# Nanobody design against UPF0201 protein A3K60_05260

Target, the archaeal UPF0201 protein A3K60_05260 (possibly one domain of it): MLIVRLSARCYPTESKDKVEKAIRSIFPNVKFEGDDPIHGTSSSIEMFSELLKRQRIRNAARAVLRRGTINRTTVFKLNKQVAAVGKISFSQESHALGDIEVAFESDDIDALIESVAPDTRRIDAS

Starting nanobody, 113 residues: EVQLVESGGGVVQPGGSLRLSCVASRIGYLIFIVAWYRQTPGNQRDWLATIMIVGTTTYADSVKGRFTVSRDNAKNTVYLQMNSLRPEDTALYYCRDEWYGYWGQGTLVTVSS

In silico complex, binder last:
């Protein structure tokens, strides 16, 4: 069973609707609660997986997801500004308007990572 | 059901330091968003600081620079480091799971001259 949880700050200079739209571009079925931080829950990673393919970043994603794994959960950050244009960029450092913080929880986290970010030698840039 | 347990409270002199801990009782439960609050008699609980799952933090102006919230996700523990303590920091300190709204029982901090 897969659970996606996410949160993002919504600073006074930001529009809540735009932050939510950015998150929906990656997780279209997300359900939101709260204003700052915005909380999101989803059970689907199909668009996330499709964006990794389209952007040819599955090897980078694999490294990030493996690095963020603790037990049955993997945690990582997505660049909020890049999400606003419908793309995925992983973040390791804080940005001025914050990032989207994401957790995938799964009964088999290794199988989840293999399903979304299989090792593809054509895009392995590490 | 998840229980949050605060610890680390005690009596300390002005200018001293304490580190509070907040841990979830449920094995495998990772607290997504945690906040610290404090309460003095006759007053509402005041928000102090929040930490998100990957470590983004925010602070109330009243404690910025003196208090630091941190987390160790491998231990599923959130910490509040309190430095340069003042008598007005005397309060019952709570952690709260901001996702589900669960409160801990609180840990007492007394700063006495």

The site spanned target strands around R5–A8, E33, H39–T41, T73–K77 and E101–S106, with loop residues including R9, D36 and I70–R72. Numbering is sequential along each chain and follows no antibody scheme. All structures and changes in binding were computed, not measured. Each round edited the nanobody from the best design so far, called the reference.

## Round 1

G55I replaced a CDR2 glycine that only grazed target E101. It was predicted to weaken binding greatly and was dropped. No reliable pose emerged, and so slight an original contact does not explain the loss.

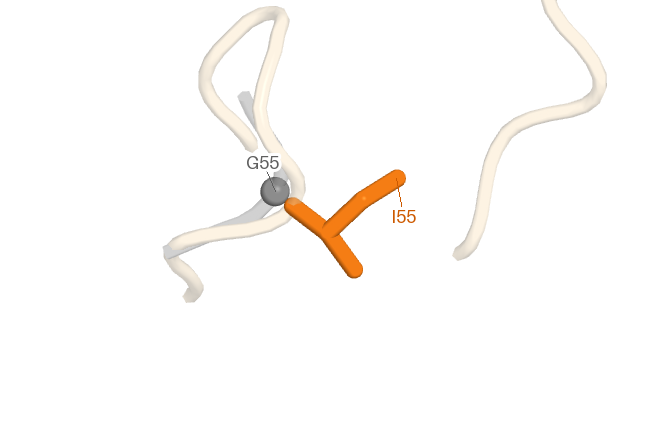
G55I, with no target residue near enough to draw; close-ups show old side chains in gray, new ones in orange and target residues in blue. Each close-up shows one of several predicted models, with close polar atoms joined by dashes; only those that persist from model to model count as bonds in the text.

## Round 2

L30H, F32H, I33V and V54R came together. On the target, L30 had touched T73; F32, R5, L6 and A103; I33, H39; and V54, V75–K77 and E101. The variant was far less likely to bind, by the model, and could not be placed confidently. Three hydrophobic contacts had turned polar or charged, a plausible cause, though no single edit can be blamed.

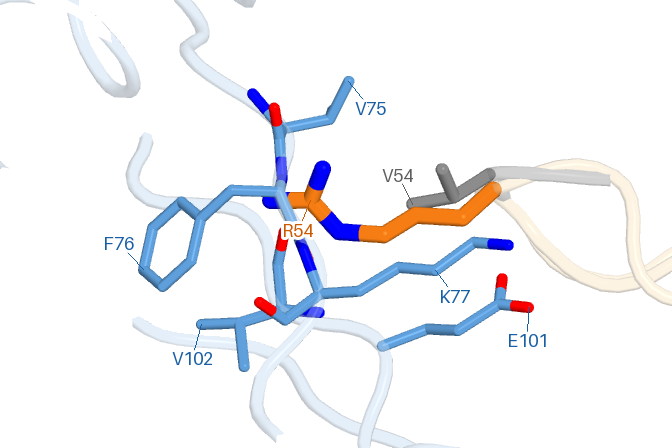
V54R laid onto the reference pose, beside target V75, F76, K77 and E101.

## Round 3

I27R and Y29F altered CDR1, where I27 had no lasting contact and Y29 brushed target R5. The pair was predicted to strengthen binding and became the reference. R27 formed a backbone hydrogen bond to target R72, and F29 lay against target R72 and E105. Binder R26 gained a salt bridge to target E105, despite approaching the like-charged R5, and binder L30 reached target I70. Together the edits probably seated the loop more closely.

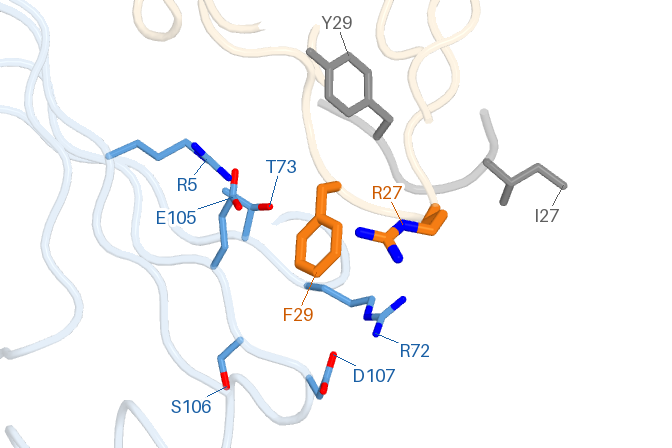
I27R and Y29F near target R5, R72 and E105.

## Round 4

G28K replaced a glycine skimming target N71 and R72, while I53L changed a residue resting on target V75 and hydrogen-bonded through backbone to E101. These edits were predicted to be deleterious and were discarded. L53 kept its contacts and added target A103. K28 paired with target D107 but sat near the positive R72, and the bonds from binder R26 and R27 disappeared. Crowded positive charge may have displaced CDR1.

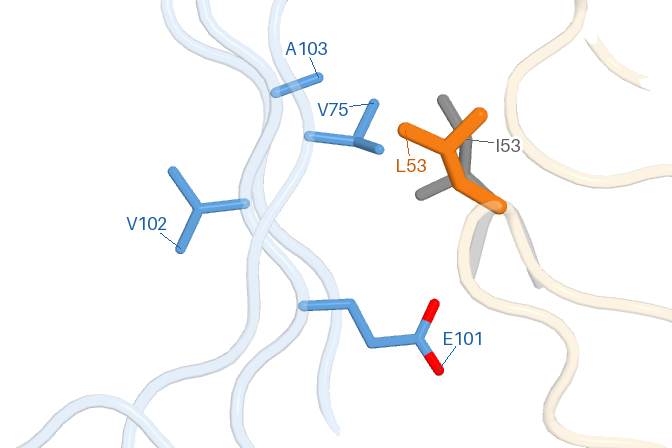
I53L beside target V75, E101 and A103.

## Round 5

L30I changed a leucine that touched target I70 and T73, with a backbone hydrogen bond to the latter. The edit was predicted to be neutral, so leucine stayed. Isoleucine made the same contacts, suggesting that this patch accepts either aliphatic shape.

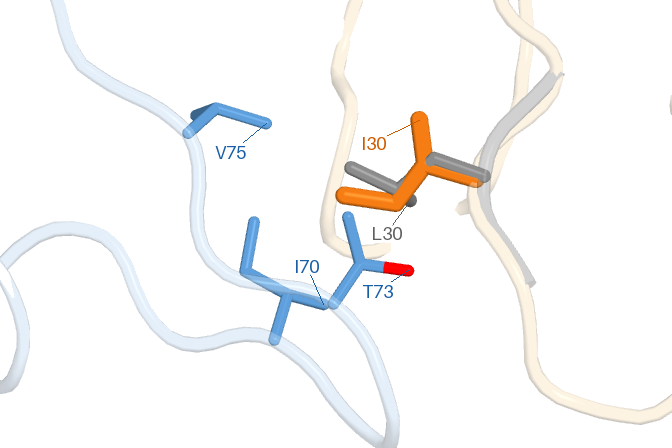
L30I beside target I70, T73 and V75.

## Round 6

F29Y restored a hydroxyl to the ring contacting target R72 and E105, and T58N replaced a threonine hydrogen-bonded to target R9. Predicted binding was essentially unchanged, and the reference stood. Y29 lost steady contact and the bonds from binder R26 and R27 vanished, while N58 still touched R9. New contacts, from binder I33 to target P37 and binder G55 to target E101, may have compensated.

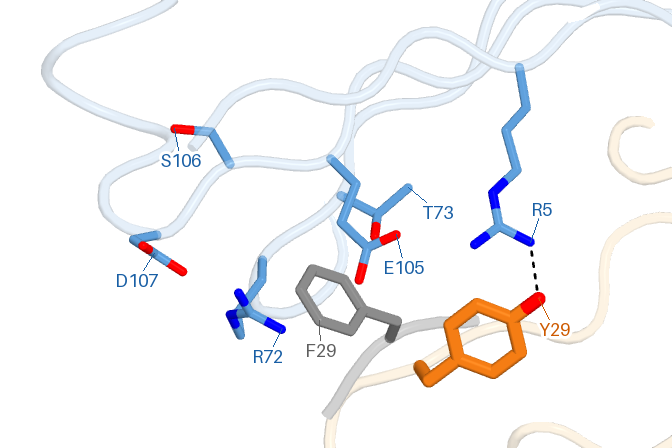
F29Y near target R5, R72 and E105.

## Round 7

M52H replaced a CDR2 methionine lying across target S7, A8, R9 and E101. This edit alone was predicted to destabilize the complex severely, and it was rejected. No dependable pose was found. A rigid, polar ring probably cannot follow the surface as the flexible, nonpolar methionine did.

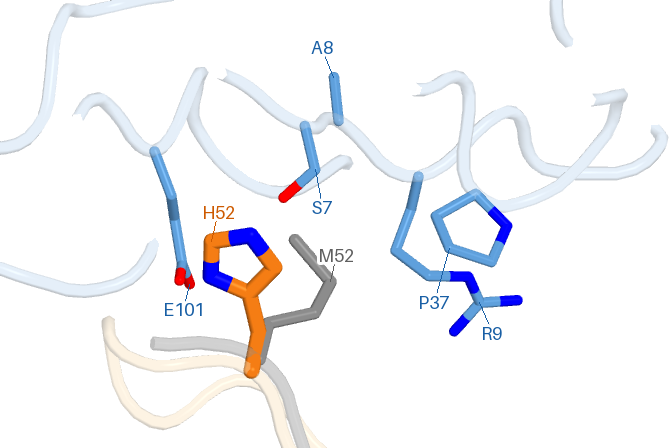
M52H laid onto the reference pose, among target S7, A8, R9 and E101.

## Round 8

V54L enlarged a valine then touching target V75, K77 and E101, and E98D shortened a CDR3 glutamate at the fringe of target H39. The model rated the variant more likely to bind, and both edits were carried forward. L54 added target F76 and kept the backbone hydrogen bond to E101, while D98 remained peripheral. Fuller hydrophobic packing is the likelier explanation, although the edits were not separated.

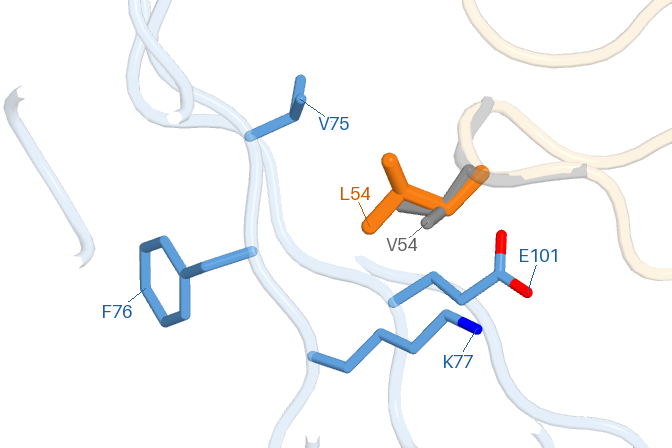
V54L against target V75, F76, K77 and E101.

## Round 9

T58Q lengthened a CDR2 residue that leaned on target R9. It was predicted to stabilize the complex and joined the reference. Q58 kept that contact and added a hydrogen bond to the backbone of target D36. Glutamine's reach probably mattered, since neither threonine nor the shorter asparagine had made this bond.

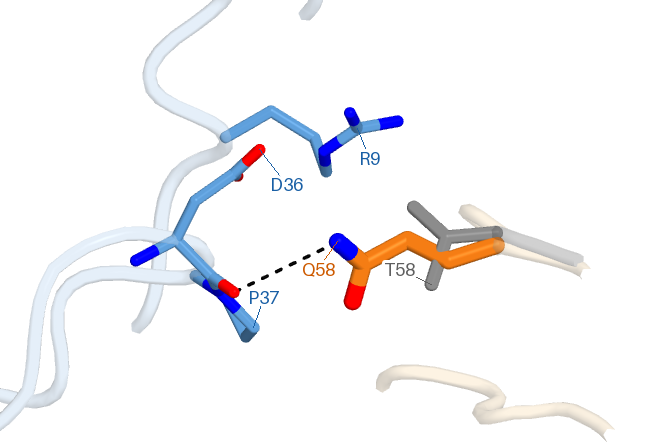
T58Q with target R9, D36 and P37.

## Round 10

R27Y and G28E changed two residues that both made backbone hydrogen bonds with target R72, R27 despite their shared charge. The pair was predicted to weaken binding and was not kept. E28 formed a salt bridge with R72, but Y27 made no steady contact. Binder R26 lost its bridge to target E105, and binder L30 its hydrogen bond to target T73. One new charge pair apparently did not repay the disturbance to the loop.

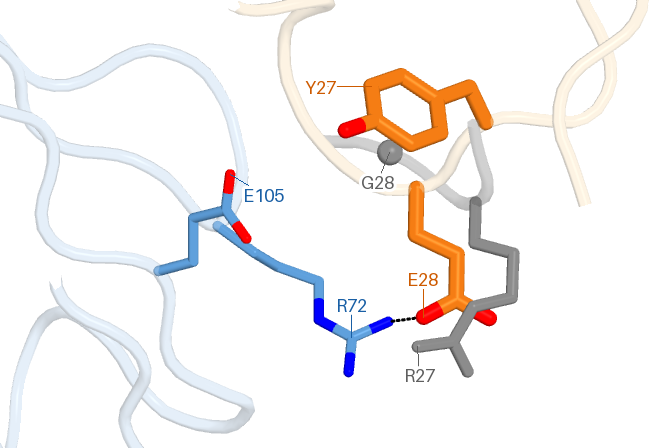
R27Y and G28E near target R72 and E105.

## Round 11

F29A removed the ring lying on target R72 and E105, and L54Q made the side chain over target V75–K77 and E101 polar. By the model, this variant was less likely to bind, and it was set aside. Q54 retained leucine's partners, whereas A29 hardly reached the target, and the backbone bond of binder L30 moved from target T73 to R5. Lost ring packing, a polar amide on a greasy patch, or both could be responsible.

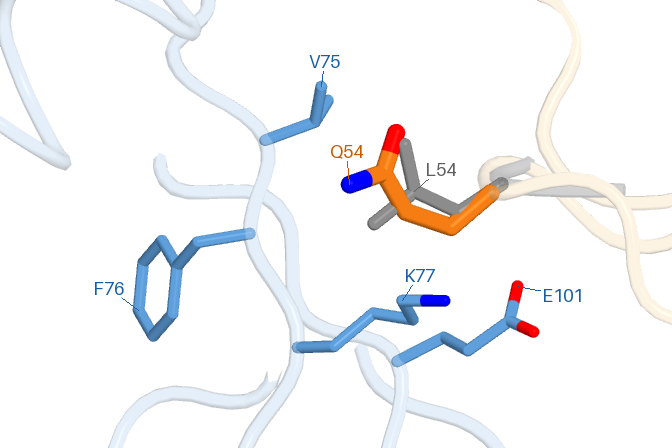
L54Q against target V75, F76, K77 and E101.

## Round 12

I33N, M52S, L54Q and G55N were combined. I33 had contacted target H39, M52 and L54 had covered their strand patches, and G55 had grazed target E101. The set was predicted to be strongly deleterious and was dropped. It gave no trustworthy pose, plausibly because both large hydrophobic contacts in CDR2 were given up at once.

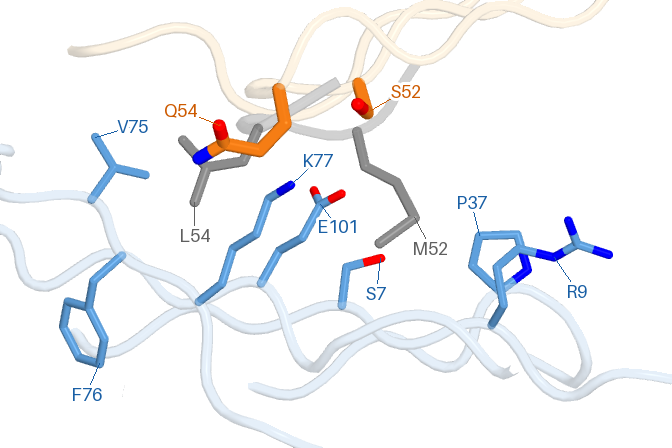
M52S and L54Q near target S7, R9, V75, K77 and E101.

## Round 13

F32D replaced the ring covering target R5–S7 and A103, while L54W enlarged the residue on target V75–K77 and E101. Predicted binding weakened sharply, leaving the reference unchanged. The model could not settle on a pose. Aspartate may have been buried unfavorably, or tryptophan may have been too bulky.

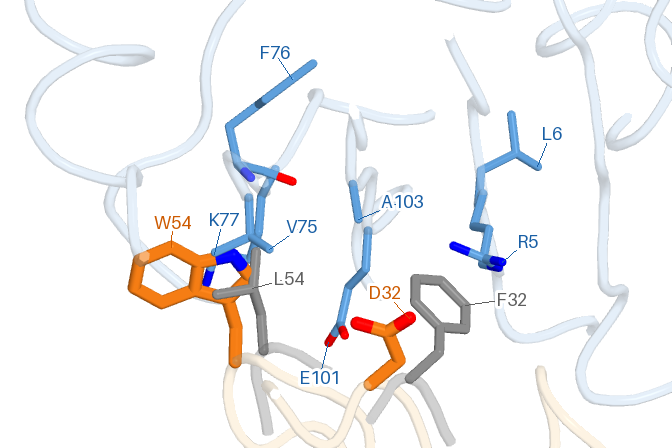
F32D and L54W among target R5, L6, V75, K77 and A103.

## Round 14

R27K, I33D, Y100D and G101R spanned CDR1 and CDR3. R27 had bonded through backbone to target R72, I33 had touched target H39, Y100 had hydrogen-bonded to target R5, and G101 had no stable partner. The combination was predicted to be beneficial and became the reference.

K27 kept the backbone bond without the close approach of like charges. Binder D33 hydrogen-bonded to target S7 and H39, and binder R101 formed a salt bridge with target E33. D100 scarcely met R5, and binder I53 and T56 lost backbone bonds to target E101. The new polar pairings probably outweighed these losses, though no edit was isolated.

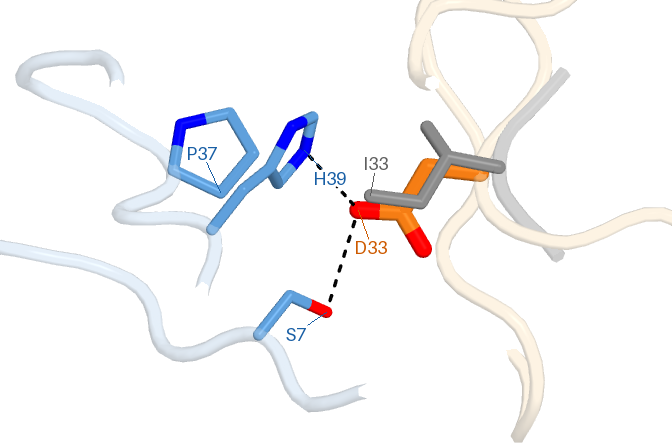
Binder edit I33D beside target S7, P37 and H39.

## Round 15

G55Y and D98G changed residues on the margins of target E101 and H39, respectively. They were predicted to be neutral and were not adopted. Y55 still only grazed E101, and G98 had no lasting contact. Position 55 could apparently hold a large side chain here, so bulk alone is unlikely to explain round 1.

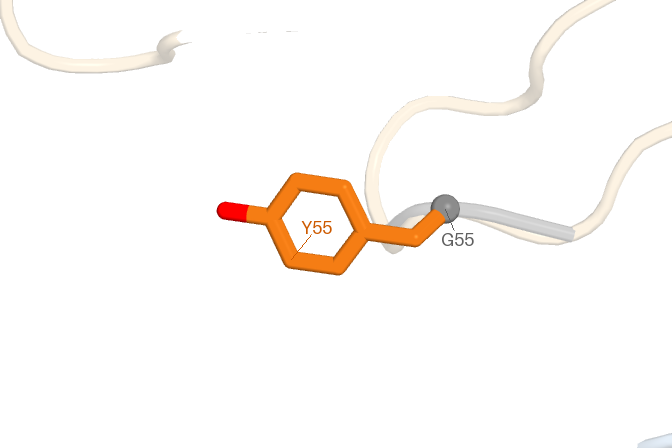
G55Y, with no target residue near enough to draw.

## Round 16

F29R, L30I, L54S and R101Y were made together. On the target, F29 had touched R72 and E105; L30, I70 and T73; L54, V75–K77 and E101; and binder R101 had paired with E33. The model predicted marked destabilization, and the variant was discarded.

R29 bridged to target E105 and D107 but lay near the positive R72. S54 gained a hydrogen bond to target E101 while leaving V75 and F76, and Y101 lost the salt bridge. Backbone-mediated bonds from binder residues 27, 30 and 58 also went. These combined losses probably dominated, since L30I alone had been neutral.

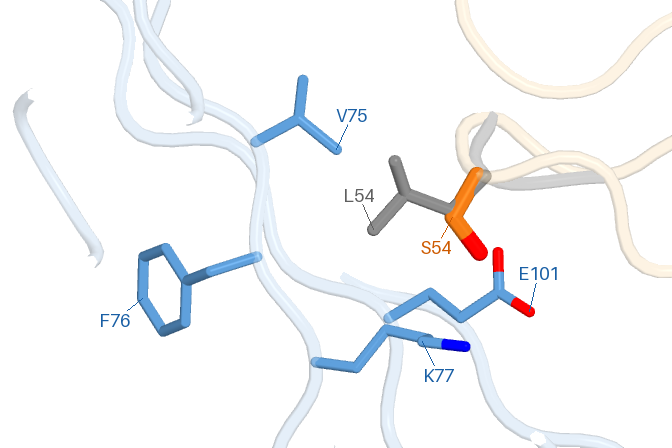
L54S near target V75, F76, K77 and E101.

## The final design

The best design came from round 14 and was predicted to bind far more strongly than the start, with a confidently modelled interface. It carried I27K, Y29F, I33D, V54L, T58Q, E98D, Y100D and G101R.

Final sequence: EVQLVESGGGVVQPGGSLRLSCVASRKGFLIFDVAWYRQTPGNQRDWLATIMILGTTQYADSVKGRFTVSRDNAKNTVYLQMNSLRPEDTALYYCRDDWDRYWGQGTLVTVSS

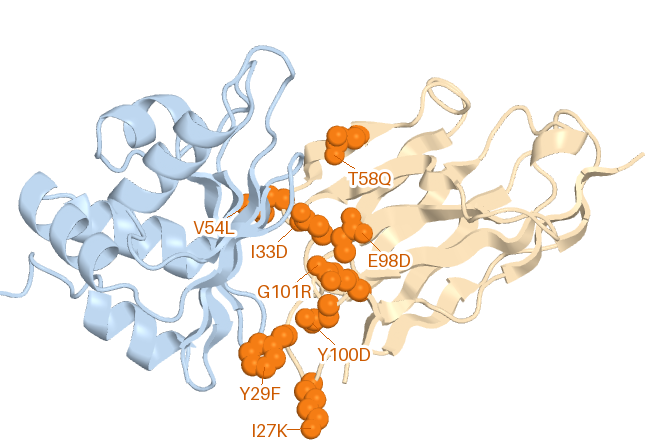
The final complex, with the target pale blue, the binder pale orange and side chains that differ from the start as orange spheres.

## What the target wants

The predictions favor hydrophobic side chains across the target's strands: binder M52 on S7–R9, a medium aliphatic such as L54 on V75–K77, F32 on R5, L6 and A103, and leucine or isoleucine at 30 on I70 and T73. Binder W99, never edited, covered target R5, L6 and H39–T41.

Around this core, they favor polar partners with suitable reach, most clearly binder Q58 for the backbone of target D36. Binder D33 for target S7 and H39, binder R101 for target E33, and K27 and F29 beside target R72 were supported only in combination.

The predictions argue against histidine at binder position 52 and isoleucine at 55. Less certainly, they disfavor polar or oversized residues at 54, polar residues at 32, and charges at 28 or 29, where new salt bridges came with the loss of other CDR1 bonds.